Q: The target is a CoA-binding domain-containing protein from Methanomicrobia, with this sequence: MTELEQEKFWNYDNFVVITDKTKPAMKLTIKELGNRNKNINVVDLSDKPDPDTLKNISDIPDGMENAVIGTTKYNPADFINTLQDKGVKRVWVHWRTSTPELDEASRKSEMEFITDKCPMMYMGSPFSIHGLHRSIAKLTGKY

The starting design is a 63-residue minibinder: PSPYTKEEILAMAFRIMERVERREEEFERKGIPDSSPEAIRFHAEMAARMSAALGEELRKAAQ

This is the structural model for those sequences.
């Protein structure tokens, strides 16, 4: 049985999470990736960035293979060229974060995109609210 | 048998998650930790609603 792309994404080791702190799922994602001992860099685009975070997309180190984007105040399409130039291979665009511009850019990009999905749907405990939602999504064919 | 369509059950699940997202933003803003009684009650209530929605889908699948 072939593992789904949205499941395979979380099996890699090197992640950058791009947040403006308007999507609480990004905080949960960072925590869960940490619990899984992943190598994480956080770009915090909020008005008051947390300590020990990168403040700009241009500060992302080379070698981050997977990017997770969860913002409201920024168009994720604006990040695509920089992510590609930094060597990112796969981009996850969080539920309700995508834009028409991102959808168009993704069709032309060499990077692989997973859009309009919550990371916690795939990383959350089976008995958590995220795991229960996952079960509904699987049974209804919307996983 | 469930009175809800598959689409209605999915919509219920998404609305529950929207309420969770908004309330977690509020908790973060107010410094309310996940261990607080208020947060525990809210998360338990939302999990119960999600479990009920799953129950409706399982009843449809059994038909």
């Amino acid at each position: 049985m072939t593992e789904l792309e949205q499941e395979k994404f979380w099996n890699y080791d090197n992640f950058v999470v791009i947040t403006d702190k308007t999507k609480p799922a990004m905080k949960l994602t960072i925590k869960e990736l940490g619990n899984r001992n992943k190598n994480i860099n956080v770009v915090d685009l909020s008005d008051k960035p947390d300590p020990d975070t990168l403040k700009n997309i241009s500060d992302i180190p080379d070698g981050m293979e997977n990017a997770v984007i969860g913002t409201t105040k920024y168009n994720p399409a604006d990040f695509i060229n920089t992510l590609q130039d930094k060597g990112v291979k796969r981009v996850w665009v969080h539920w309700r974060t995508s834009t028409p511009e991102l959808d168009e850019a993704s069709r032309k990009s060499e990077m692989e995109f997973i859009t309009d999905k919550c990371p916690m749907m795939y990383m959350g405990s089976p008995f958590s609210i995220h795991g229960l939602h996952r079960s509904i999504a699987k049974l209804t064919g919307k996983y | 048998p469930s009175p809800y369509t598959k689409e209605e059950i999915l919509a219920m699940a998404f609305r529950i998650m929207e309420r969770v997202e908004r309330r977690e933003e509020e908790f973060e803003r107010k410094g309310i930790p996940d261990s607080s009684p208020e947060a525990i009650r809210f998360h338990a209530e939302m999990a119960a609603r999600m479990s009920a929605a799953l129950g409706e889908e399982l009843r449809k699948a059994a038909q």

What does the site look like?

A: One side is a largely hydrophobic target helix carrying Ile129, Leu132, His133, Ile136, Leu139 and Thr140. The other includes a loop bearing Trp95 and Arg96, and a lysine-rich stretch from Lys21 to Lys27. All the structures and binding outcomes here are computed, and none is measured.

Q: The first mutant takes the binder's Ala53 to Val, in helix 2. How does it fare?

A: By the model, it is less likely to bind than the starting design, which remains the incumbent, meaning the best so far. Neither can be placed reliably on the target, so there are no contacts to explain the difference.

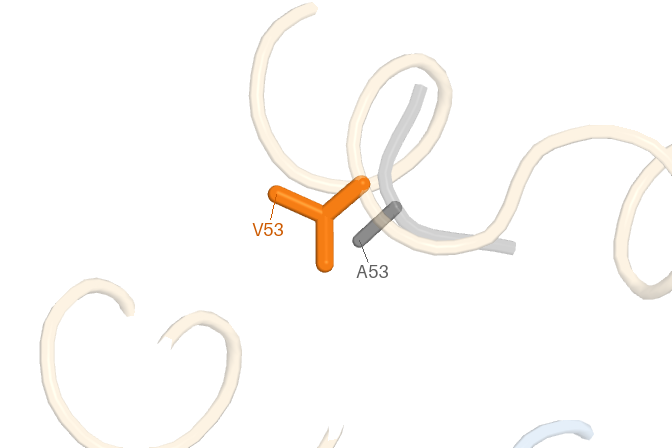
Ala53 to Val, with the old binder laid onto the new pose; close-ups show the old side chain in gray, the new in orange and target residues in blue, though none is near enough here. In every panel, a dashed line is a polar contact in that particular model; some don't hold up in repeat predictions, and the text doesn't count them.

Q: What about Glu57 to Ala, further along helix 2?

A: This mutant is far more likely to bind, by the model, and becomes the incumbent. The binder now has a well-defined pose, with Ala57 against the target's Ile136 and Leu139. A methyl group probably suits these hydrophobic neighbours better than a carboxylate, which is costly to remove from water.

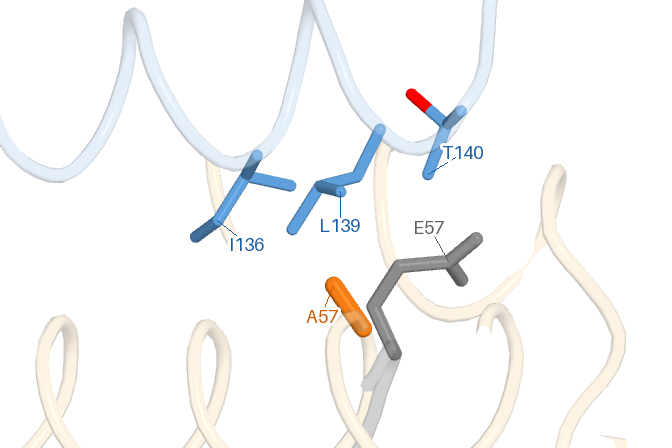
Glu57 to Ala, with the target's Ile136, Leu139 and Thr140.

Q: With Ala57 in place, what does Leu54 to Ile do?

A: The model makes binding far less likely, so leucine stays. Leu54, in helix 2, rests on the target's Ser135 and Ile136, whereas the mutant has no dependable pose. Isoleucine is the same size but branches nearer the backbone, which suggests that shape matters here.

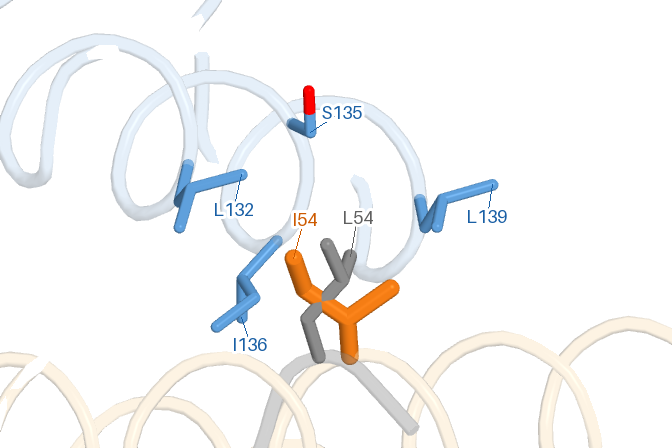
Leu54 to Ile, with the target's Leu132, Ser135, Ile136 and Leu139.

Q: And Ala47 to Phe, earlier in that helix?

A: Binding is far more likely, by the model, and this is the new incumbent. Ala47 only grazes the target's Ile129 and Leu132, while Phe47 lies against both and reaches Ser128. The ring may help by covering more hydrophobic surface. Elsewhere, the binder's Glu21 loses its packing against the target's Trp95.

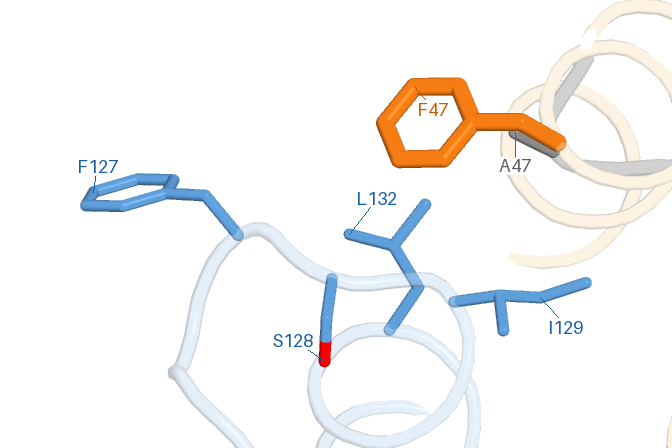
Ala47 to Phe, beside the target's Phe127, Ser128, Ile129 and Leu132.

Q: Turning to helix 1, how does Ile16 to Arg compare?

A: It is predicted to be far less likely to bind, and is dropped. Ile16 brushes the target's Ile129, and arginine finds no consistent partner on the target. So small a contact hardly explains so large an effect. Isoleucine may support the binder's own fold, or a charge may be unwelcome near this hydrophobic patch.

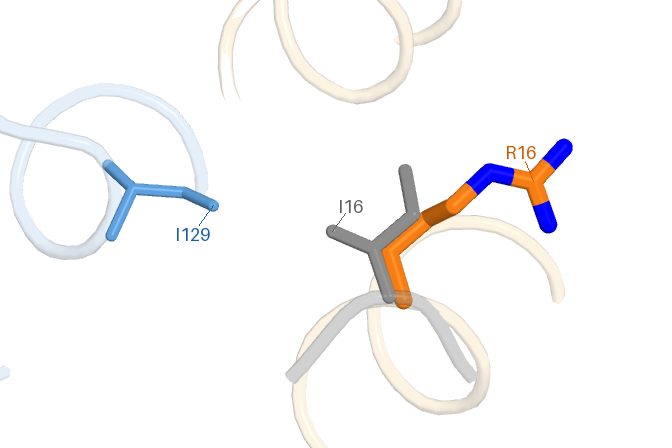
Ile16 to Arg, near the target's Ile129.

Q: What happens with Ala13 to Leu, also in helix 1?

A: By the model, this mutant is far less likely to bind than the incumbent. Ala13 sits against the target's His133 and Ile136, and with leucine the binder's placement becomes uncertain. The two surfaces probably approach too closely for a longer side chain, so alanine stays.

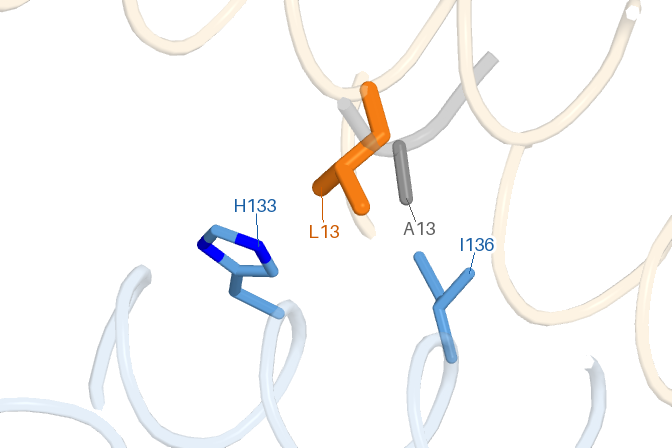
Ala13 to Leu, with the target's His133 and Ile136.

Q: And its neighbour, Phe14 to Ile?

A: That substitution makes binding less likely, by the model, and is not kept. Phe14 packs against the target's Trp95 and His133, whereas isoleucine only skims those two and Arg96. A flat ring seems to fit these aromatic partners better. Nearby, the binder's Ile9 gains contact with the target's Thr140, and its Leu10 loses the target's Ala137.

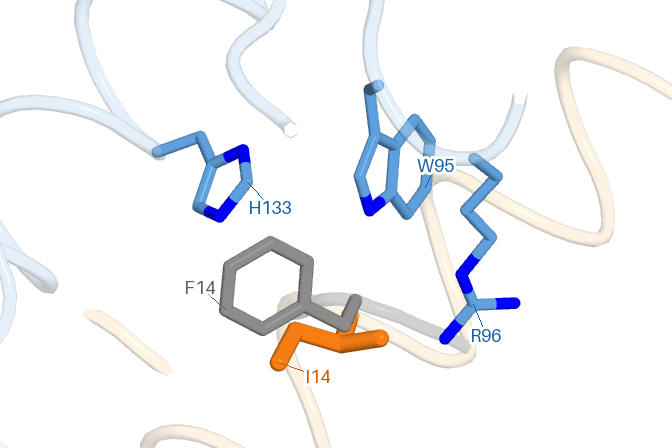
Phe14 to Ile, with the target's Trp95, Arg96 and His133.

Q: Back in helix 2, what comes of Met50 to Val?

A: The mutant is far less likely to bind, the model predicts, so methionine stays. Met50 spans the target's Ile129, Leu132, His133 and Ile136. Valine keeps Ile129 and Leu132 but loses the others, presumably for lack of reach. A new contact between the binder's Ile9 and the target's Thr140 does not compensate.

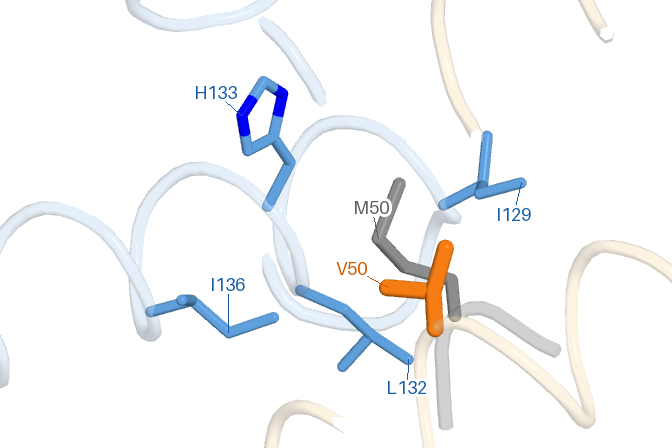
Met50 to Val, among the target's Ile129, Leu132, His133 and Ile136.

Q: How about revisiting position 57, with Ala57 to Thr?

A: The model rates it less likely to bind, and the incumbent stands. Threonine retains alanine's contact with the target's Leu139 but gives up Ile136, and the binder's Leu58 comes away from Leu139. Taken with glutamate, this suggests that the position prefers something small and nonpolar.

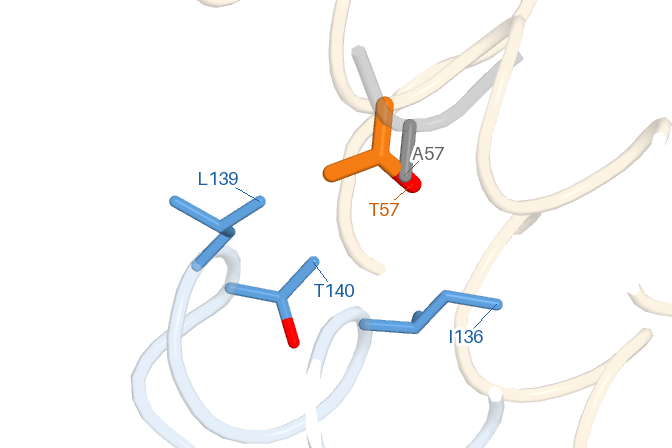
Ala57 to Thr, with the target's Ile136, Leu139 and Thr140.

Q: What does Leu10 to Ser do, in helix 1?

A: It is more likely to bind, by the model, so Ser10 joins Phe47 and Ala57 in the incumbent. Leucine lies against the target's Ala137 and Lys142, while serine makes only glancing contact with Thr140 and Lys142. The binder's Ile9 now settles on Thr140. Less bulk may ease the fit, but the Ile9 contact is not a sufficient explanation, since it also appears in mutants that fare worse.

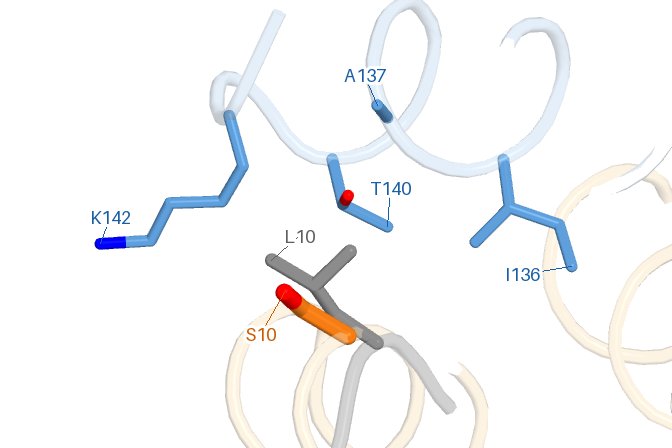
Leu10 to Ser, with the target's Ile136, Ala137, Thr140 and Lys142.

Q: On that background, what about Ala13 to Val?

A: Binding becomes less likely in the model, and alanine is retained. Valine still meets the target's His133 and Ile136, but the binder's Phe14 shifts from His133 to the target's Arg96, and the binder's Glu21 picks up Trp95. As with leucine, extra bulk appears to disturb how helix 1 sits.

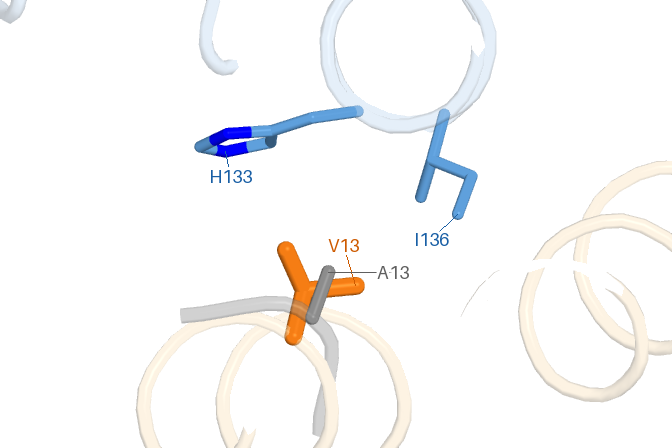
Ala13 to Val, with the target's His133 and Ile136.

Q: And Lys6 to Arg, near the start of helix 1?

A: By the model, it is about as likely to bind as the incumbent, which keeps its lysine. Either side chain rests on the target's Thr140. Both are long and positively charged, so they plausibly do the same job.

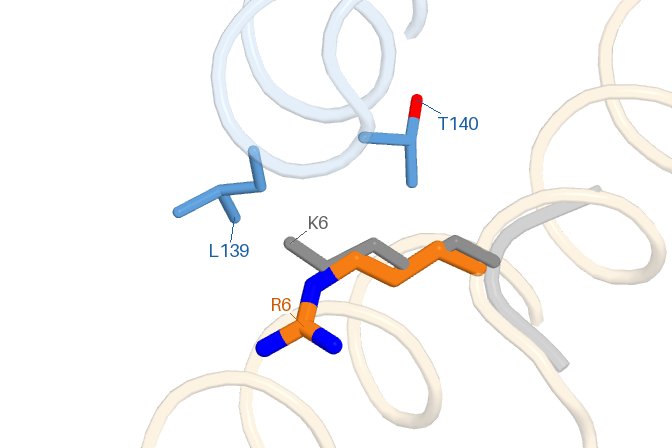
Lys6 to Arg, near the target's Leu139 and Thr140.

Q: Glu18 to Lys reverses a charge in helix 1. What follows?

A: The predicted likelihood of binding is essentially unchanged, and Glu18 stays. Both residues lie against the target's Trp95 and Arg96, although lysine brings a positive charge close to that arginine. The contact may depend more on the side chain's carbon stem than on its charged tip.

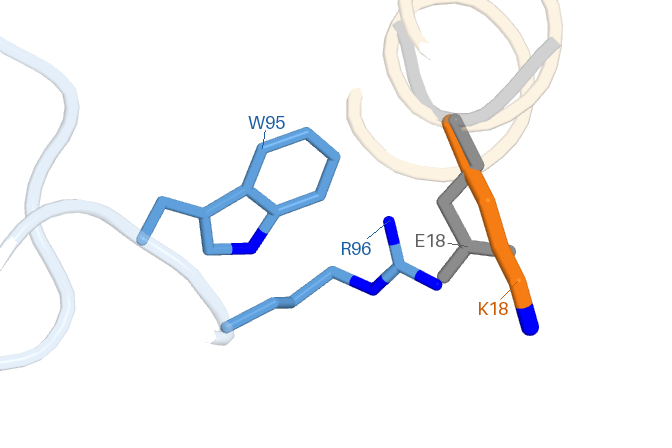
Glu18 to Lys, with the target's Trp95 and Arg96.

Q: How does Phe14 to His fare?

A: This mutant is less likely to bind, by the model, and is set aside. Histidine keeps the target's Trp95 but loses His133, so the larger, less polar phenyl ring seems the better bridge between them. Contacts also change along the binder: Glu21 gains packing on Trp95, Arg22 comes near the target's like-charged Arg96, and Glu25 trades the target's Thr22 for a salt bridge with Lys23.

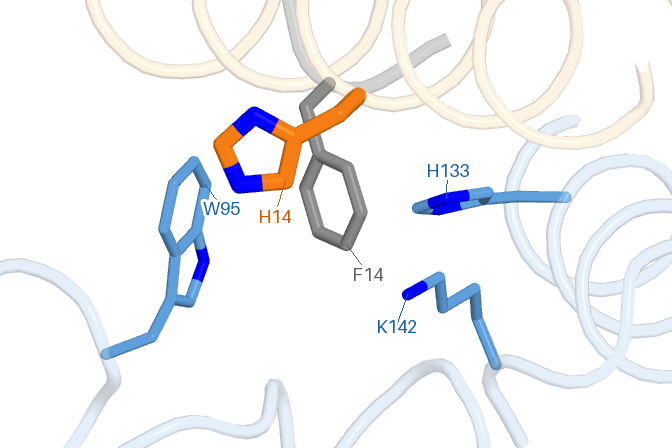
Phe14 to His, with the target's Trp95, His133 and Lys142.

Q: What about Ser51 to Ile, in helix 2?

A: The model finds it about equally likely to bind, so serine remains. Isoleucine turns a faint contact with the target's Leu132 into full packing, without a clear benefit. Perhaps the binder's Phe47 and Met50 already cover that leucine well enough.

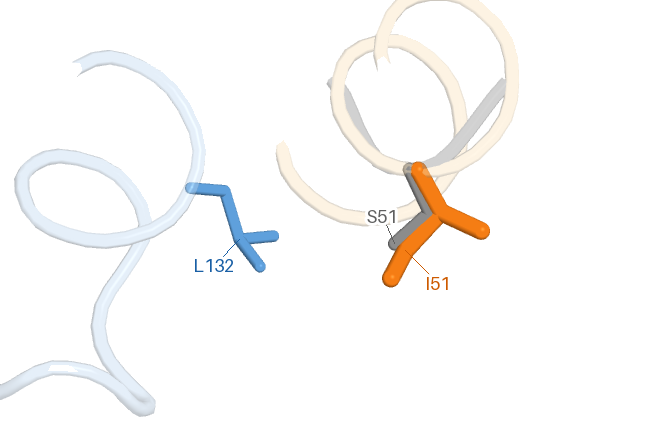
Ser51 to Ile, beside the target's Leu132.

Q: And Phe47 to Thr?

A: Binding is about as likely as before, by the model, and the incumbent keeps Phe47. Threonine loses the target's Ser128 and only grazes Ile129 and Leu132, much as alanine does. Coverage by the ring therefore cannot be the whole reason for its advantage over alanine. This comparison has Ser10 in the background and the earlier one has Leu10, but the contacts leave the difference unexplained.

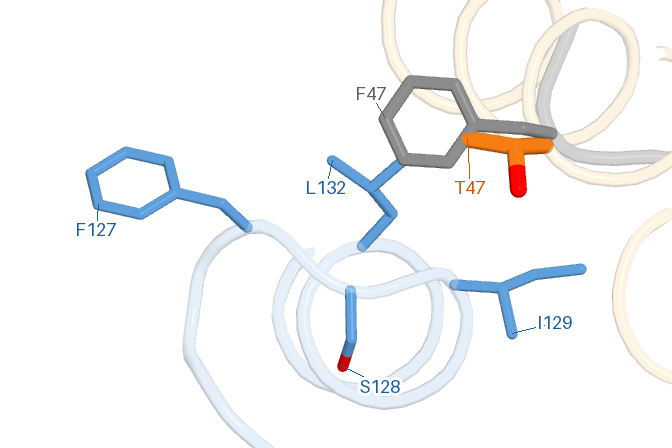
Phe47 to Thr, beside the target's Phe127, Ser128, Ile129 and Leu132.

Q: Late in helix 1, what does Glu25 to Phe do?

A: It leaves the modelled likelihood of binding about the same, and is not carried forward. Glutamate lies against the target's Thr22 and Pro24, while phenylalanine keeps only Thr22. This edge of the site appears to tolerate quite different side chains.

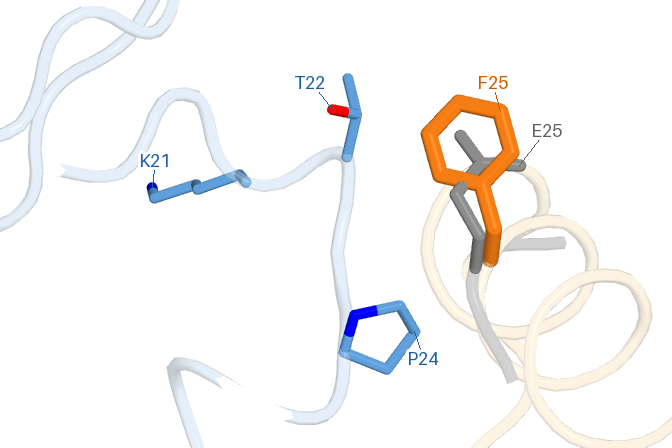
Glu25 to Phe, with the target's Lys21, Thr22 and Pro24.

Q: And Glu21 to Gly, one turn earlier?

A: By the model, that mutant is less likely to bind, so glutamate stays. Glu21 forms salt bridges with the target's Lys23 and Arg96 and a hydrogen bond to His94. Glycine merely brushes the target's Pro24, and the binder's Glu25 lifts off Thr22 and Pro24. Losing the polar network is a likely cause, and glycine may also loosen the helix.

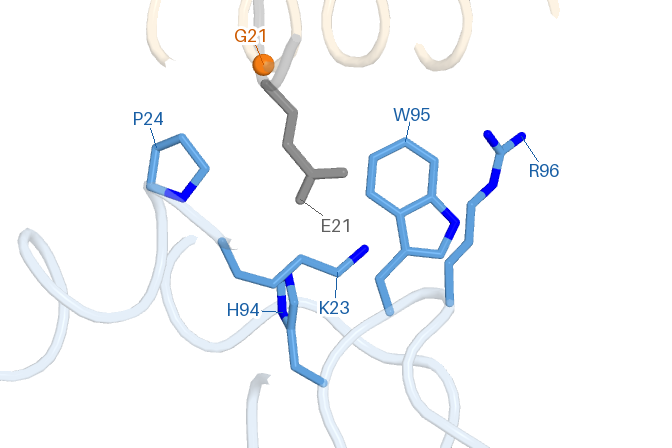
Glu21 to Gly, with the target's Lys23, Pro24, His94, Trp95 and Arg96.

Q: Which design comes out best overall?

A: The one combining Leu10 to Ser, Ala47 to Phe and Glu57 to Ala. By the model, it is far more likely to bind than the starting design, and its interface is predicted with confidence. Its sequence is: PSPYTKEEISAMAFRIMERVERREEEFERKGIPDSSPEAIRFHAEMFARMSAALGEALRKAAQ

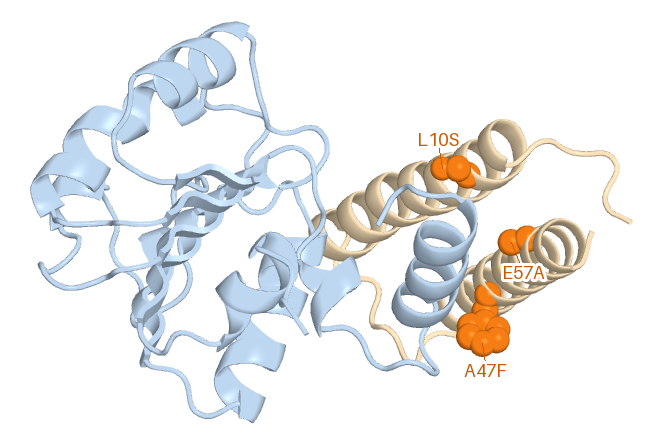
The whole final complex, with the target in pale blue, the binder in pale orange and the side chains that differ from the start as orange spheres.

Q: So what does this target want from a binder?

A: The predictions favor a closely fitted nonpolar face against the target helix from Ile129 to Leu139. On the binder, that means a long, flexible Met50, leucine rather than isoleucine at 54, and small alanines at 13 and 57. Met17 and Leu58 also contribute contacts, though neither is varied here, and Ile16 is preferred to arginine.

Toward the target's loops, the predictions favor the binder's Phe14 bridging Trp95 and His133, and its acidic Glu21 pairing with Lys23 and Arg96. The binder's Glu28 adds a salt bridge to the target's Lys27. Serine is preferred to leucine at binder position 10, either phenylalanine or threonine serves at 47, and positions 6, 18, 25 and 51 each tolerate the alternative tried.

By the model, the things to avoid are extra bulk at 13, charge or polarity at 57, arginine at 16, branching next to the backbone at 14, 50 or 54, histidine at 14, and removal of the acidic side chain at 21.